The target was an RNA-processing protein from an Altiarchaeales archaeon, or possibly a single domain of that protein.

Target sequence: MQYISIPEERLGVLLKSKREIENKTGTKITVQDTQVSIDGDALNEWIARDIVEAIGSGFEPNIALTLLNENQIFELISIKDFSTSKKDFERRKSRIIGTKGKVIRNLERLTQTKIRVHDKTVGIIGSHEDVHLAKEAILSILSGSKHSTAYRMIEKELKRRELFEF

Its binding site was mostly helical. Ala42, Leu43, Trp46 and Ile47 formed a nonpolar patch flanked by the charged Asp41, Arg49 and Asp50. Nearby, the helical Leu67 and Leu68 led into a loop bearing Asn69 and Glu70.

The starting design was a 66-residue minibinder: MKVSPKRIKRFIERLETMWQQEGDEQAKEDLKAFLENLEEKVKESKDEEEKKELKKLIEEIKEILQ

Predicted starting complex, target first:
Amino acid sequence: MQYISIPEERLGVLLKSKREIENKTGTKITVQDTQVSIDGDALNEWIARDIVEAIGSGFEPNIALTLLNENQIFELISIKDFSTSKKDFERRKSRIIGTKGKVIRNLERLTQTKIRVHDKTVGIIGSHEDVHLAKEAILSILSGSKHSTAYRMIEKELKRRELFEF
Amino acid sequence: MKVSPKRIKRFIERLETMWQQEGDEQAKEDLKAFLENLEEKVKESKDEEEKKELKKLIEEIKEILQ
Repeated sequence: MQYISIPEERLGVLLKSKREIENKTGTKITVQDTQVSIDGDALNEWIARDIVEAIGSGFEPNIALTLLNENQIFELISIKDFSTSKKDFERRKSRIIGTKGKVIRNLERLTQTKIRVHDKTVGIIGSHEDVHLAKEAILSILSGSKHSTAYRMIEKELKRRELFEF
Repeated sequence: MKVSPKRIKRFIERLETMWQQEGDEQAKEDLKAFLENLEEKVKESKDEEEKKELKKLIEEIKEILQ
């Protein structure tokens, strides 16, 4: 059995999709306050856990459900882990979002991933290689690098892939 | 729901990292649960290629848990 917590403001979104998640993963999902219990075969529990955690991190259910596909992965980054104070946390969170979400949209376009920032986390969904690239860029920005440095790193890697994938 | 060996390997690697590098002791118990689940799937499988792949993953978990 798996246990995870999700933000209270995301419970409504989860409850609307709970039955679909259960049916498609072959699990039983129980919600009590902010705690979610997932019961089933151990492997199916972990798939359902990723879907539930993605919803909790800000993803719409239709995007979170793409994690049923084995070629889609989910990564979660804690913004708090990079922060030394509440003020520093808000600054780093703001740097990842950018003005009107422009940084997130640029990262999504460049890496072909879906990215959501919610509460204290950044969630990433996409192919294994694309998520890895997006995660590296996000960690770079969270560590203090310029946005242009992160974008250039992505572009270099994409160009490398084009030249060496036959 | 059928879960491919490739996907199972990703979960094993994630749990190994959580346990050994991040100090998440629950991840060790989750690896044990995966091991039991995989052993059941080997007993139930009628596909020899599936059995071979599952047995490799079982040995990988056992090496991690040593």

It met the target through an N-terminal loop and two helices, and each variant was made from the best design so far, called the incumbent. All structures and outcomes described here were computed, and none was measured in an experiment.

## Variant 1: D30P

The mutation D30P, in the binder's second helix, was predicted to diminish binding greatly. Asp30 had hydrogen-bonded to the target's Gln2 and rested against its Trp46. With proline, the binder could not be placed reliably, so there were no new contacts to interpret. Proline lacks both the carboxylate and the backbone NH that helps hold a helix together, and either loss may have mattered.

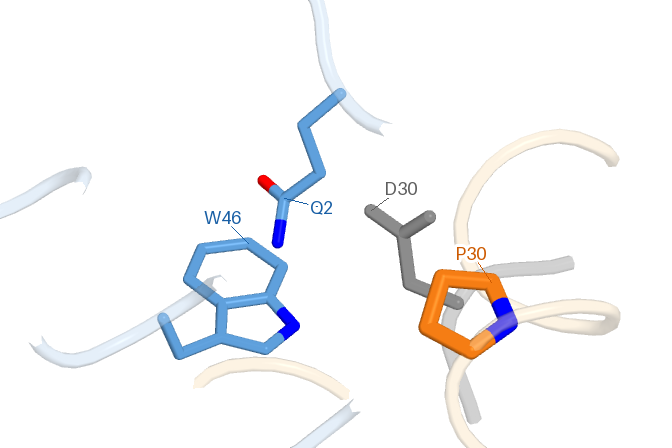
The D30P mutation is shown with the old side chain in gray, the new one in orange, and target residues Gln2 and Trp46 in blue. Throughout, dashed lines are the polar contacts of just the one model drawn; a bond that most other predictions lack is treated as absent in the text.

## Variant 2: R10I

With R10I, in the first helix, predicted affinity fell steeply. Arg10 had donated a hydrogen bond to the backbone of target Glu70, whereas isoleucine lay against target Ile73. Other contacts shifted too. Binder Arg7 gained a salt bridge to target Asp50 but lost its bond to the Leu68 backbone, and binder Ser4 let go of target Glu70. The long arginine may have helped hold this edge of the interface in register.

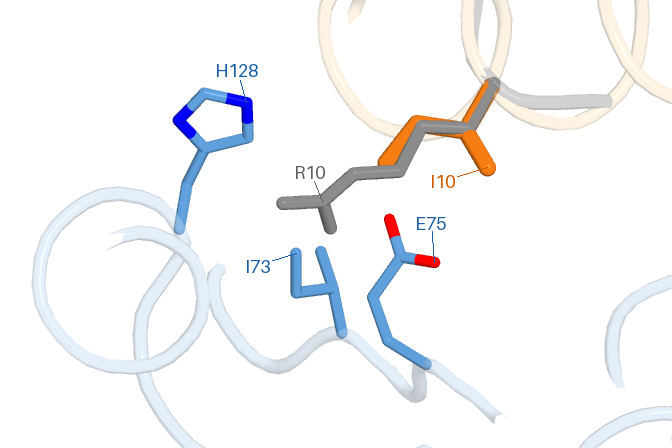
R10I is shown near target Ile73, Glu75 and His128, with the old binder laid onto the new pose.

## Variant 3: F34H

F34H, in the second helix, was far inferior to the starting design by the score. Phe34 had covered the target's Ala42, Leu43 and Trp46, and the histidine variant gave no trustworthy model of the complex. Although histidine is aromatic, its ring nitrogens need polar partners, which probably made it a poor match for this greasy patch.

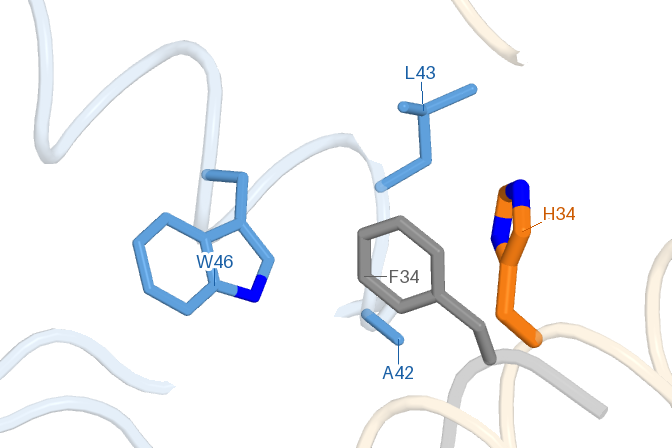
F34H is shown with target Ala42, Leu43 and Trp46.

## Variant 4: A33E

Predicted binding was much weaker with A33E. In the second helix, Ala33 had only grazed target Ala42. Glutamate made fuller contact there but brought its negative charge close to target Glu45, and binder Asp30 lost its hydrogen bond to target Gln2. Repulsion and the lost bond plausibly outweighed the added packing.

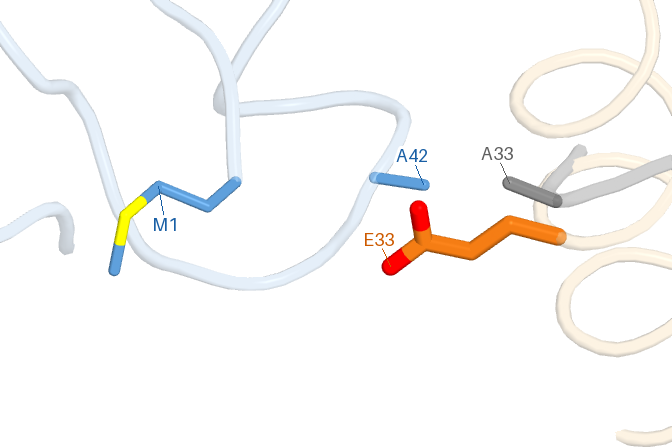
A33E is shown beside the target's Met1 and Ala42.

## Variant 5: L15V

The first-helix mutation L15V was predicted to boost binding, and this variant became the incumbent. Like leucine, the shorter valine lay against target Trp46. The contact changes appeared on the second helix, where binder Asn37 now touched target Leu43 and hydrogen-bonded to its backbone, while binder Lys41 lost its salt bridge to target Asp41. Less bulk beside the tryptophan may have let the helices settle differently, so a mutation's effect need not be confined to its own position.

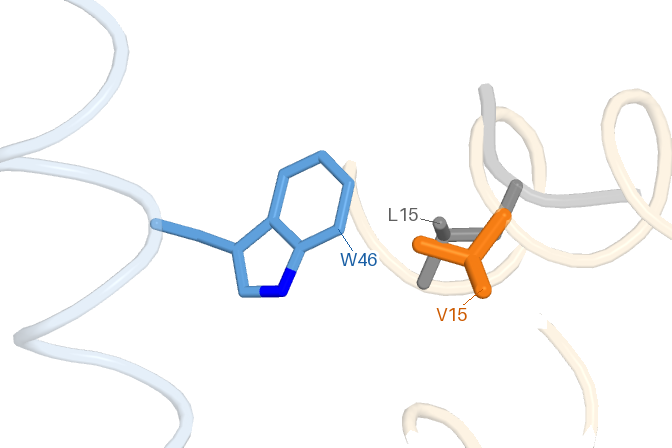
L15V is shown next to target Trp46.

## Variant 6: F11L

Predicted affinity rose when F11L was added, and the new incumbent carried both L15V and F11L. In the first helix, Phe11 had contacted target Trp46 and Ile47, while leucine kept only Trp46. Binder Asn37 also gained a hydrogen bond to the backbone of target Ala42. As at position 15, a smaller nonpolar side chain seems to have helped the neighboring helix fit, even at the cost of a direct contact.

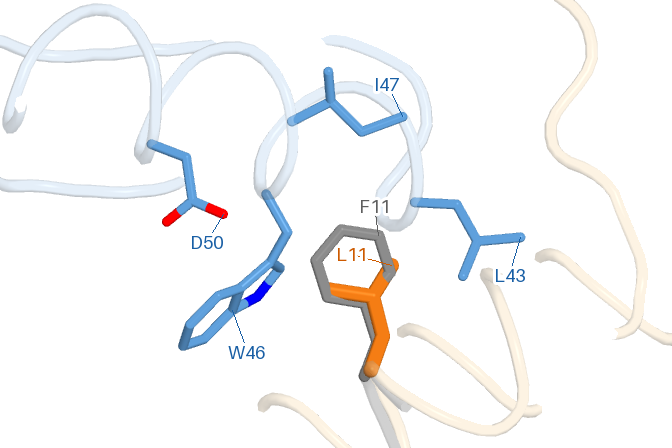
F11L is shown among target Leu43, Trp46, Ile47 and Asp50.

## Variant 7: S4H

The S4H variant, altered in the N-terminal loop, was expected to be a weaker binder than the incumbent. Histidine preserved serine's hydrogen bond to target Glu70 and added packing against it. However, binder Met1 came away from target Leu68, and binder Val3 from target Ile47. Making room for the ring may have disturbed the loop's nonpolar contacts.

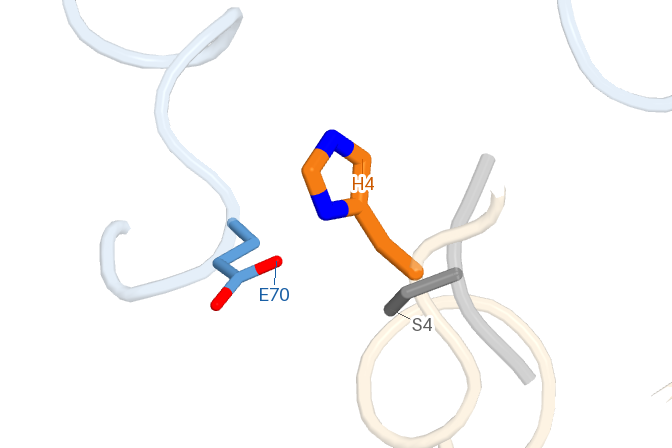
S4H is shown with target Glu70.

## Variant 8: R7Q

R7Q left predicted binding essentially unchanged and was not carried forward. From the first helix, Arg7 had lain against target Ile47 and Glu70 and hydrogen-bonded to the backbones of Leu67 and Leu68. Glutamine retained the Leu68 bond and the Glu70 contact, while binder Met1 and Val3 picked up contacts around target Leu43 and Asn44. A neutral hydrogen-bond donor apparently could stand in for arginine, perhaps with help from the loop.

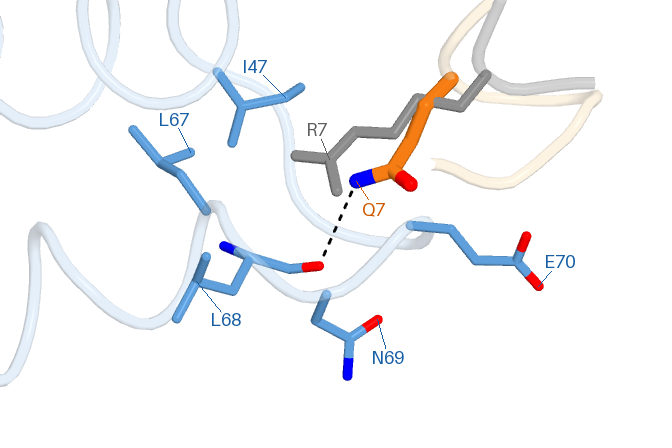
R7Q is shown with target Ile47, Leu67, Leu68, Asn69 and Glu70.

## Variant 9: V3S

By the score, the loop mutation V3S was inferior. Val3 had nestled against target Ile47, which serine scarcely reached. New contacts elsewhere, from binder Arg7 to the backbone of target Asn69 and from binder Leu11 to target Leu43, did not compensate. A small polar side chain probably offered too little cover for the isoleucine.

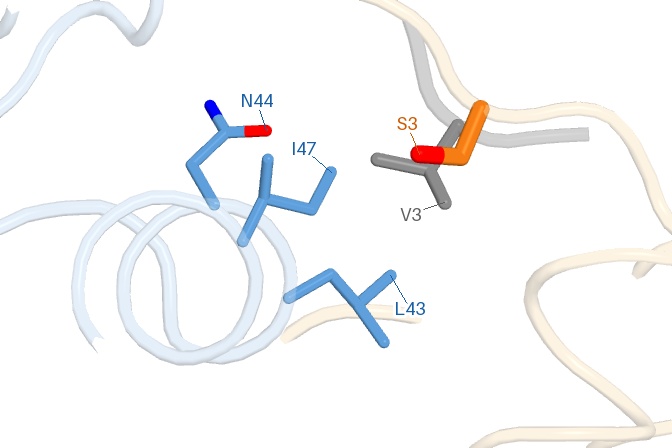
V3S is shown near target Leu43, Asn44 and Ile47.

## Variant 10: F34W

Predicted affinity fell sharply with F34W. Tryptophan kept phenylalanine's contacts with target Ala42, Leu43 and Trp46 and added a hydrogen bond to the Ala42 backbone. Binder Asn37, however, lost its bonds to the backbones of Ala42 and Leu43. The larger ring may have displaced Asn37, a cost that new polar contacts with target Asp41 and Trp46 did not repay.

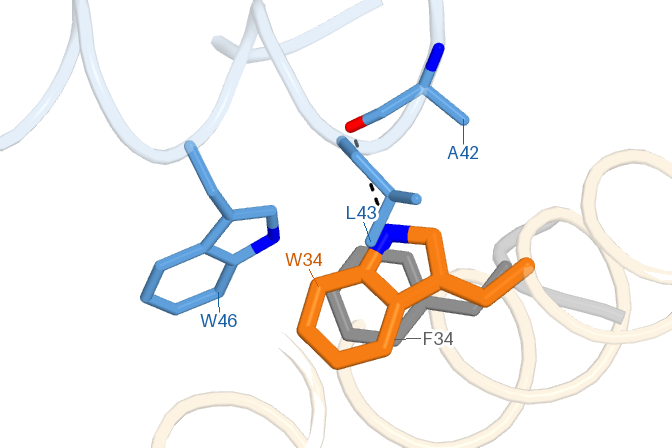
F34W is shown against target Ala42, Leu43 and Trp46.

## Variant 11: M1F

M1F, at the start of the loop, was about level with the incumbent by the score and was not kept. Met1 had touched target Thr25, Ile47 and Leu68. Phenylalanine retained these partners and added Asn44, while binder Val3 traded target Ile47 for Leu43. The chain end seemed able to accommodate either a flexible or an aromatic nonpolar group.

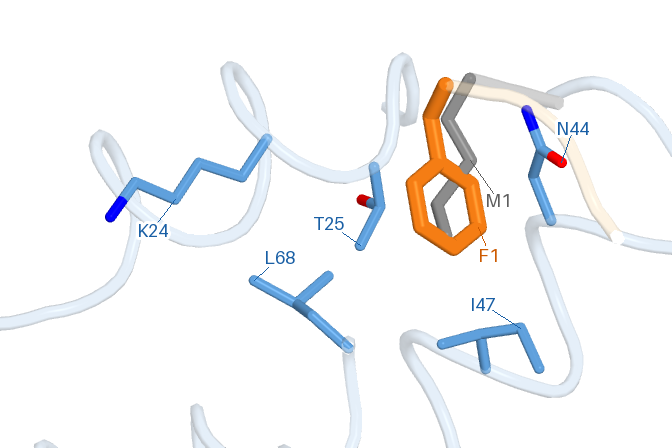
M1F is shown with target Lys24, Thr25, Asn44, Ile47 and Leu68.

## Variant 12: R7Y

The R7Y variant was expected to be a much weaker binder. Tyrosine still contacted target Ile47, but its hydrogen bonds went to Asp50 and the backbones of Trp46 and Ile47, replacing arginine's bonds to Leu67 and Leu68. Binder Met1, Ser4 and Asp30 also lost their respective links to target Leu68, Glu70 and Gln2. The rigid ring probably could not direct its donor to the backbone that arginine and glutamine had reached.

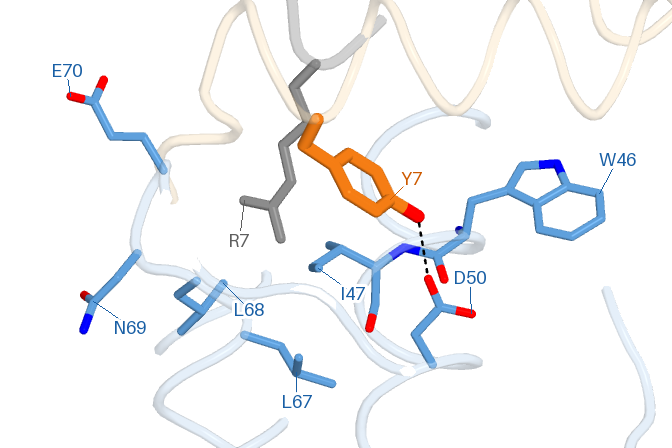
R7Y is shown with target Trp46, Ile47, Asp50 and the stretch from Leu67 to Glu70.

## Variant 13: K41R

Predicted affinity held roughly steady with K41R, so the incumbent stayed. In the second helix, Lys41 had leaned on target Leu43, which arginine merely brushed. Binder Asn37 lost its hold on target Ala42, while the binder's Met1 backbone bonded to target Asn44 and its Val3 reached target Leu43. With the positive charge conserved, these gains and losses may have canceled.

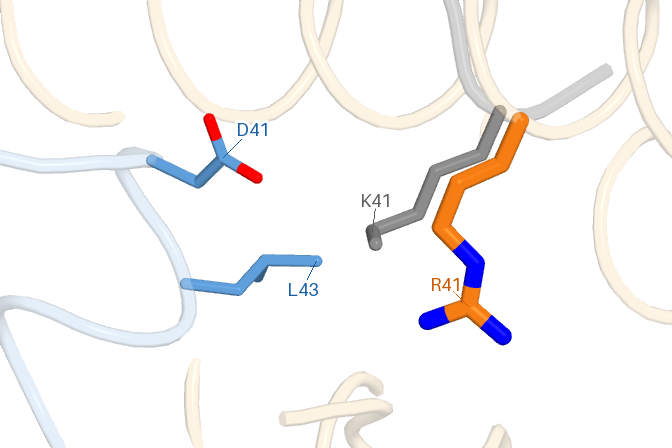
K41R is shown beside target Asp41 and Leu43.

## Variant 14: V3T

V3T was predicted to diminish binding. Valine's packing against target Ile47 gave way to glancing contact with Asn44 and Ile47. Threonine has nearly the shape of valine, with a hydroxyl replacing a methyl group. Together with V3S, this suggested that nonpolar character mattered here as well as size.

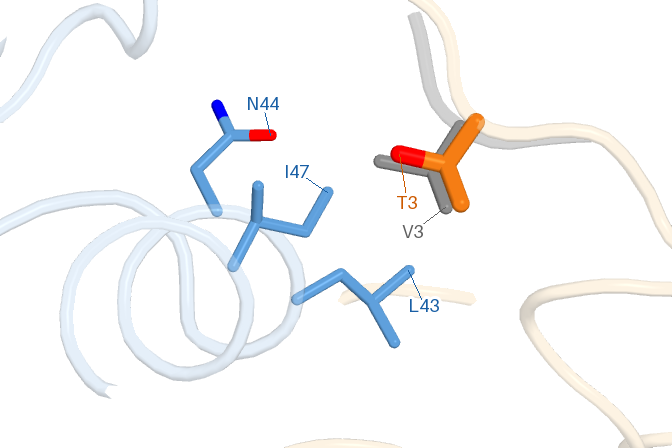
V3T is shown with target Leu43, Asn44 and Ile47.

## Variant 15: R7L

With R7L, predicted binding was far weaker. Leucine kept arginine's packing against target Ile47 and Glu70, but its side chain could not hydrogen-bond to the Leu67 and Leu68 backbones. Extra packing by binder Lys6, Arg10 and Leu11 did not rescue it. Of the replacements at position 7, only glutamine kept the bond to target Leu68 and only glutamine was tolerated, suggesting that this bond was important.

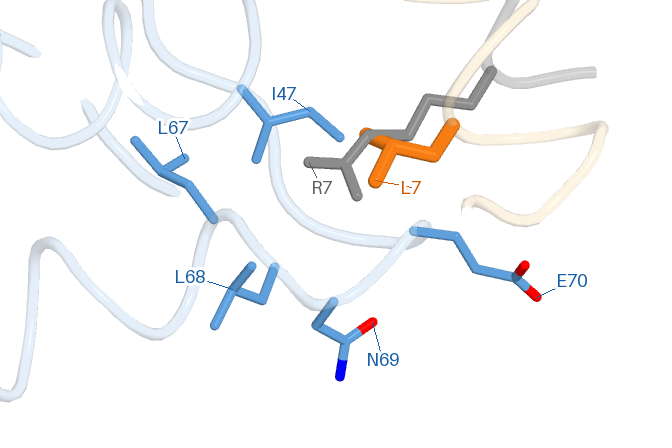
R7L is shown near target Ile47, Leu67, Leu68, Asn69 and Glu70.

## Variant 16: F34L

F34L made little difference to predicted binding and was not adopted. Leucine retained contact with target Ala42 and Leu43 but not Trp46. Binder Val3 also lost target Ile47, and binder Asp30 its bond to target Gln2. The contacts did not explain why these losses cost so little. Alongside histidine and tryptophan, leucine suggested that position 34 suited a nonpolar group of moderate size, with or without a ring.

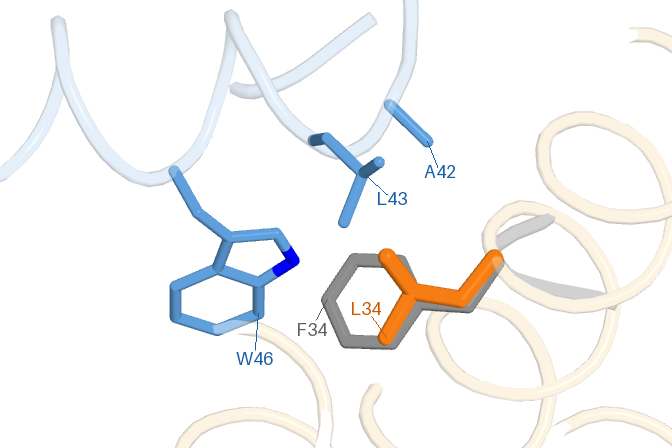
F34L is shown beside target Ala42, Leu43 and Trp46.

## The final design

The best design was variant 6, which carried L15V and F11L. It was far superior to the starting design by the score, and its interface was predicted with confidence.

Final sequence: MKVSPKRIKRLIERVETMWQQEGDEQAKEDLKAFLENLEEKVKESKDEEEKKELKKLIEEIKEILQ

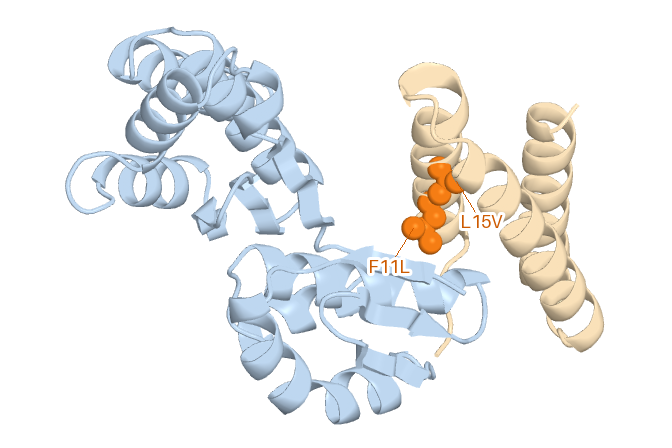
The whole final complex is shown with the target in pale blue, the binder in pale orange, and the side chains changed by F11L and L15V as orange spheres.

## What this target wanted

The predictions favored compact nonpolar side chains around target Trp46, with leucine at binder position 11 and valine at 15, alongside the unchanged Met18. This arrangement came with hydrogen bonds from binder Asn37 to the backbones of target Ala42 and Leu43. Over the rest of the nonpolar surface, they favored phenylalanine or leucine at binder position 34, valine at 3, and methionine or phenylalanine at 1.

At the edge of the site, the predictions favored long, flexible donors reaching the target's backbone: arginine or glutamine at binder position 7 for target Leu68, and arginine at 10 for target Glu70. Serine was preferred to histidine at binder position 4, while 41 accepted lysine or arginine. The salt bridge from binder Arg14 to target Asp50 persisted but was never tested by mutation.

The binder features to avoid, according to the predictions, were polar side chains at 3, histidine or tryptophan at 34, proline at 30, a negative charge at 33 near target Glu45, and replacements at 7 or 10 that gave up the hydrogen bonds to the backbones of target Leu68 and Glu70.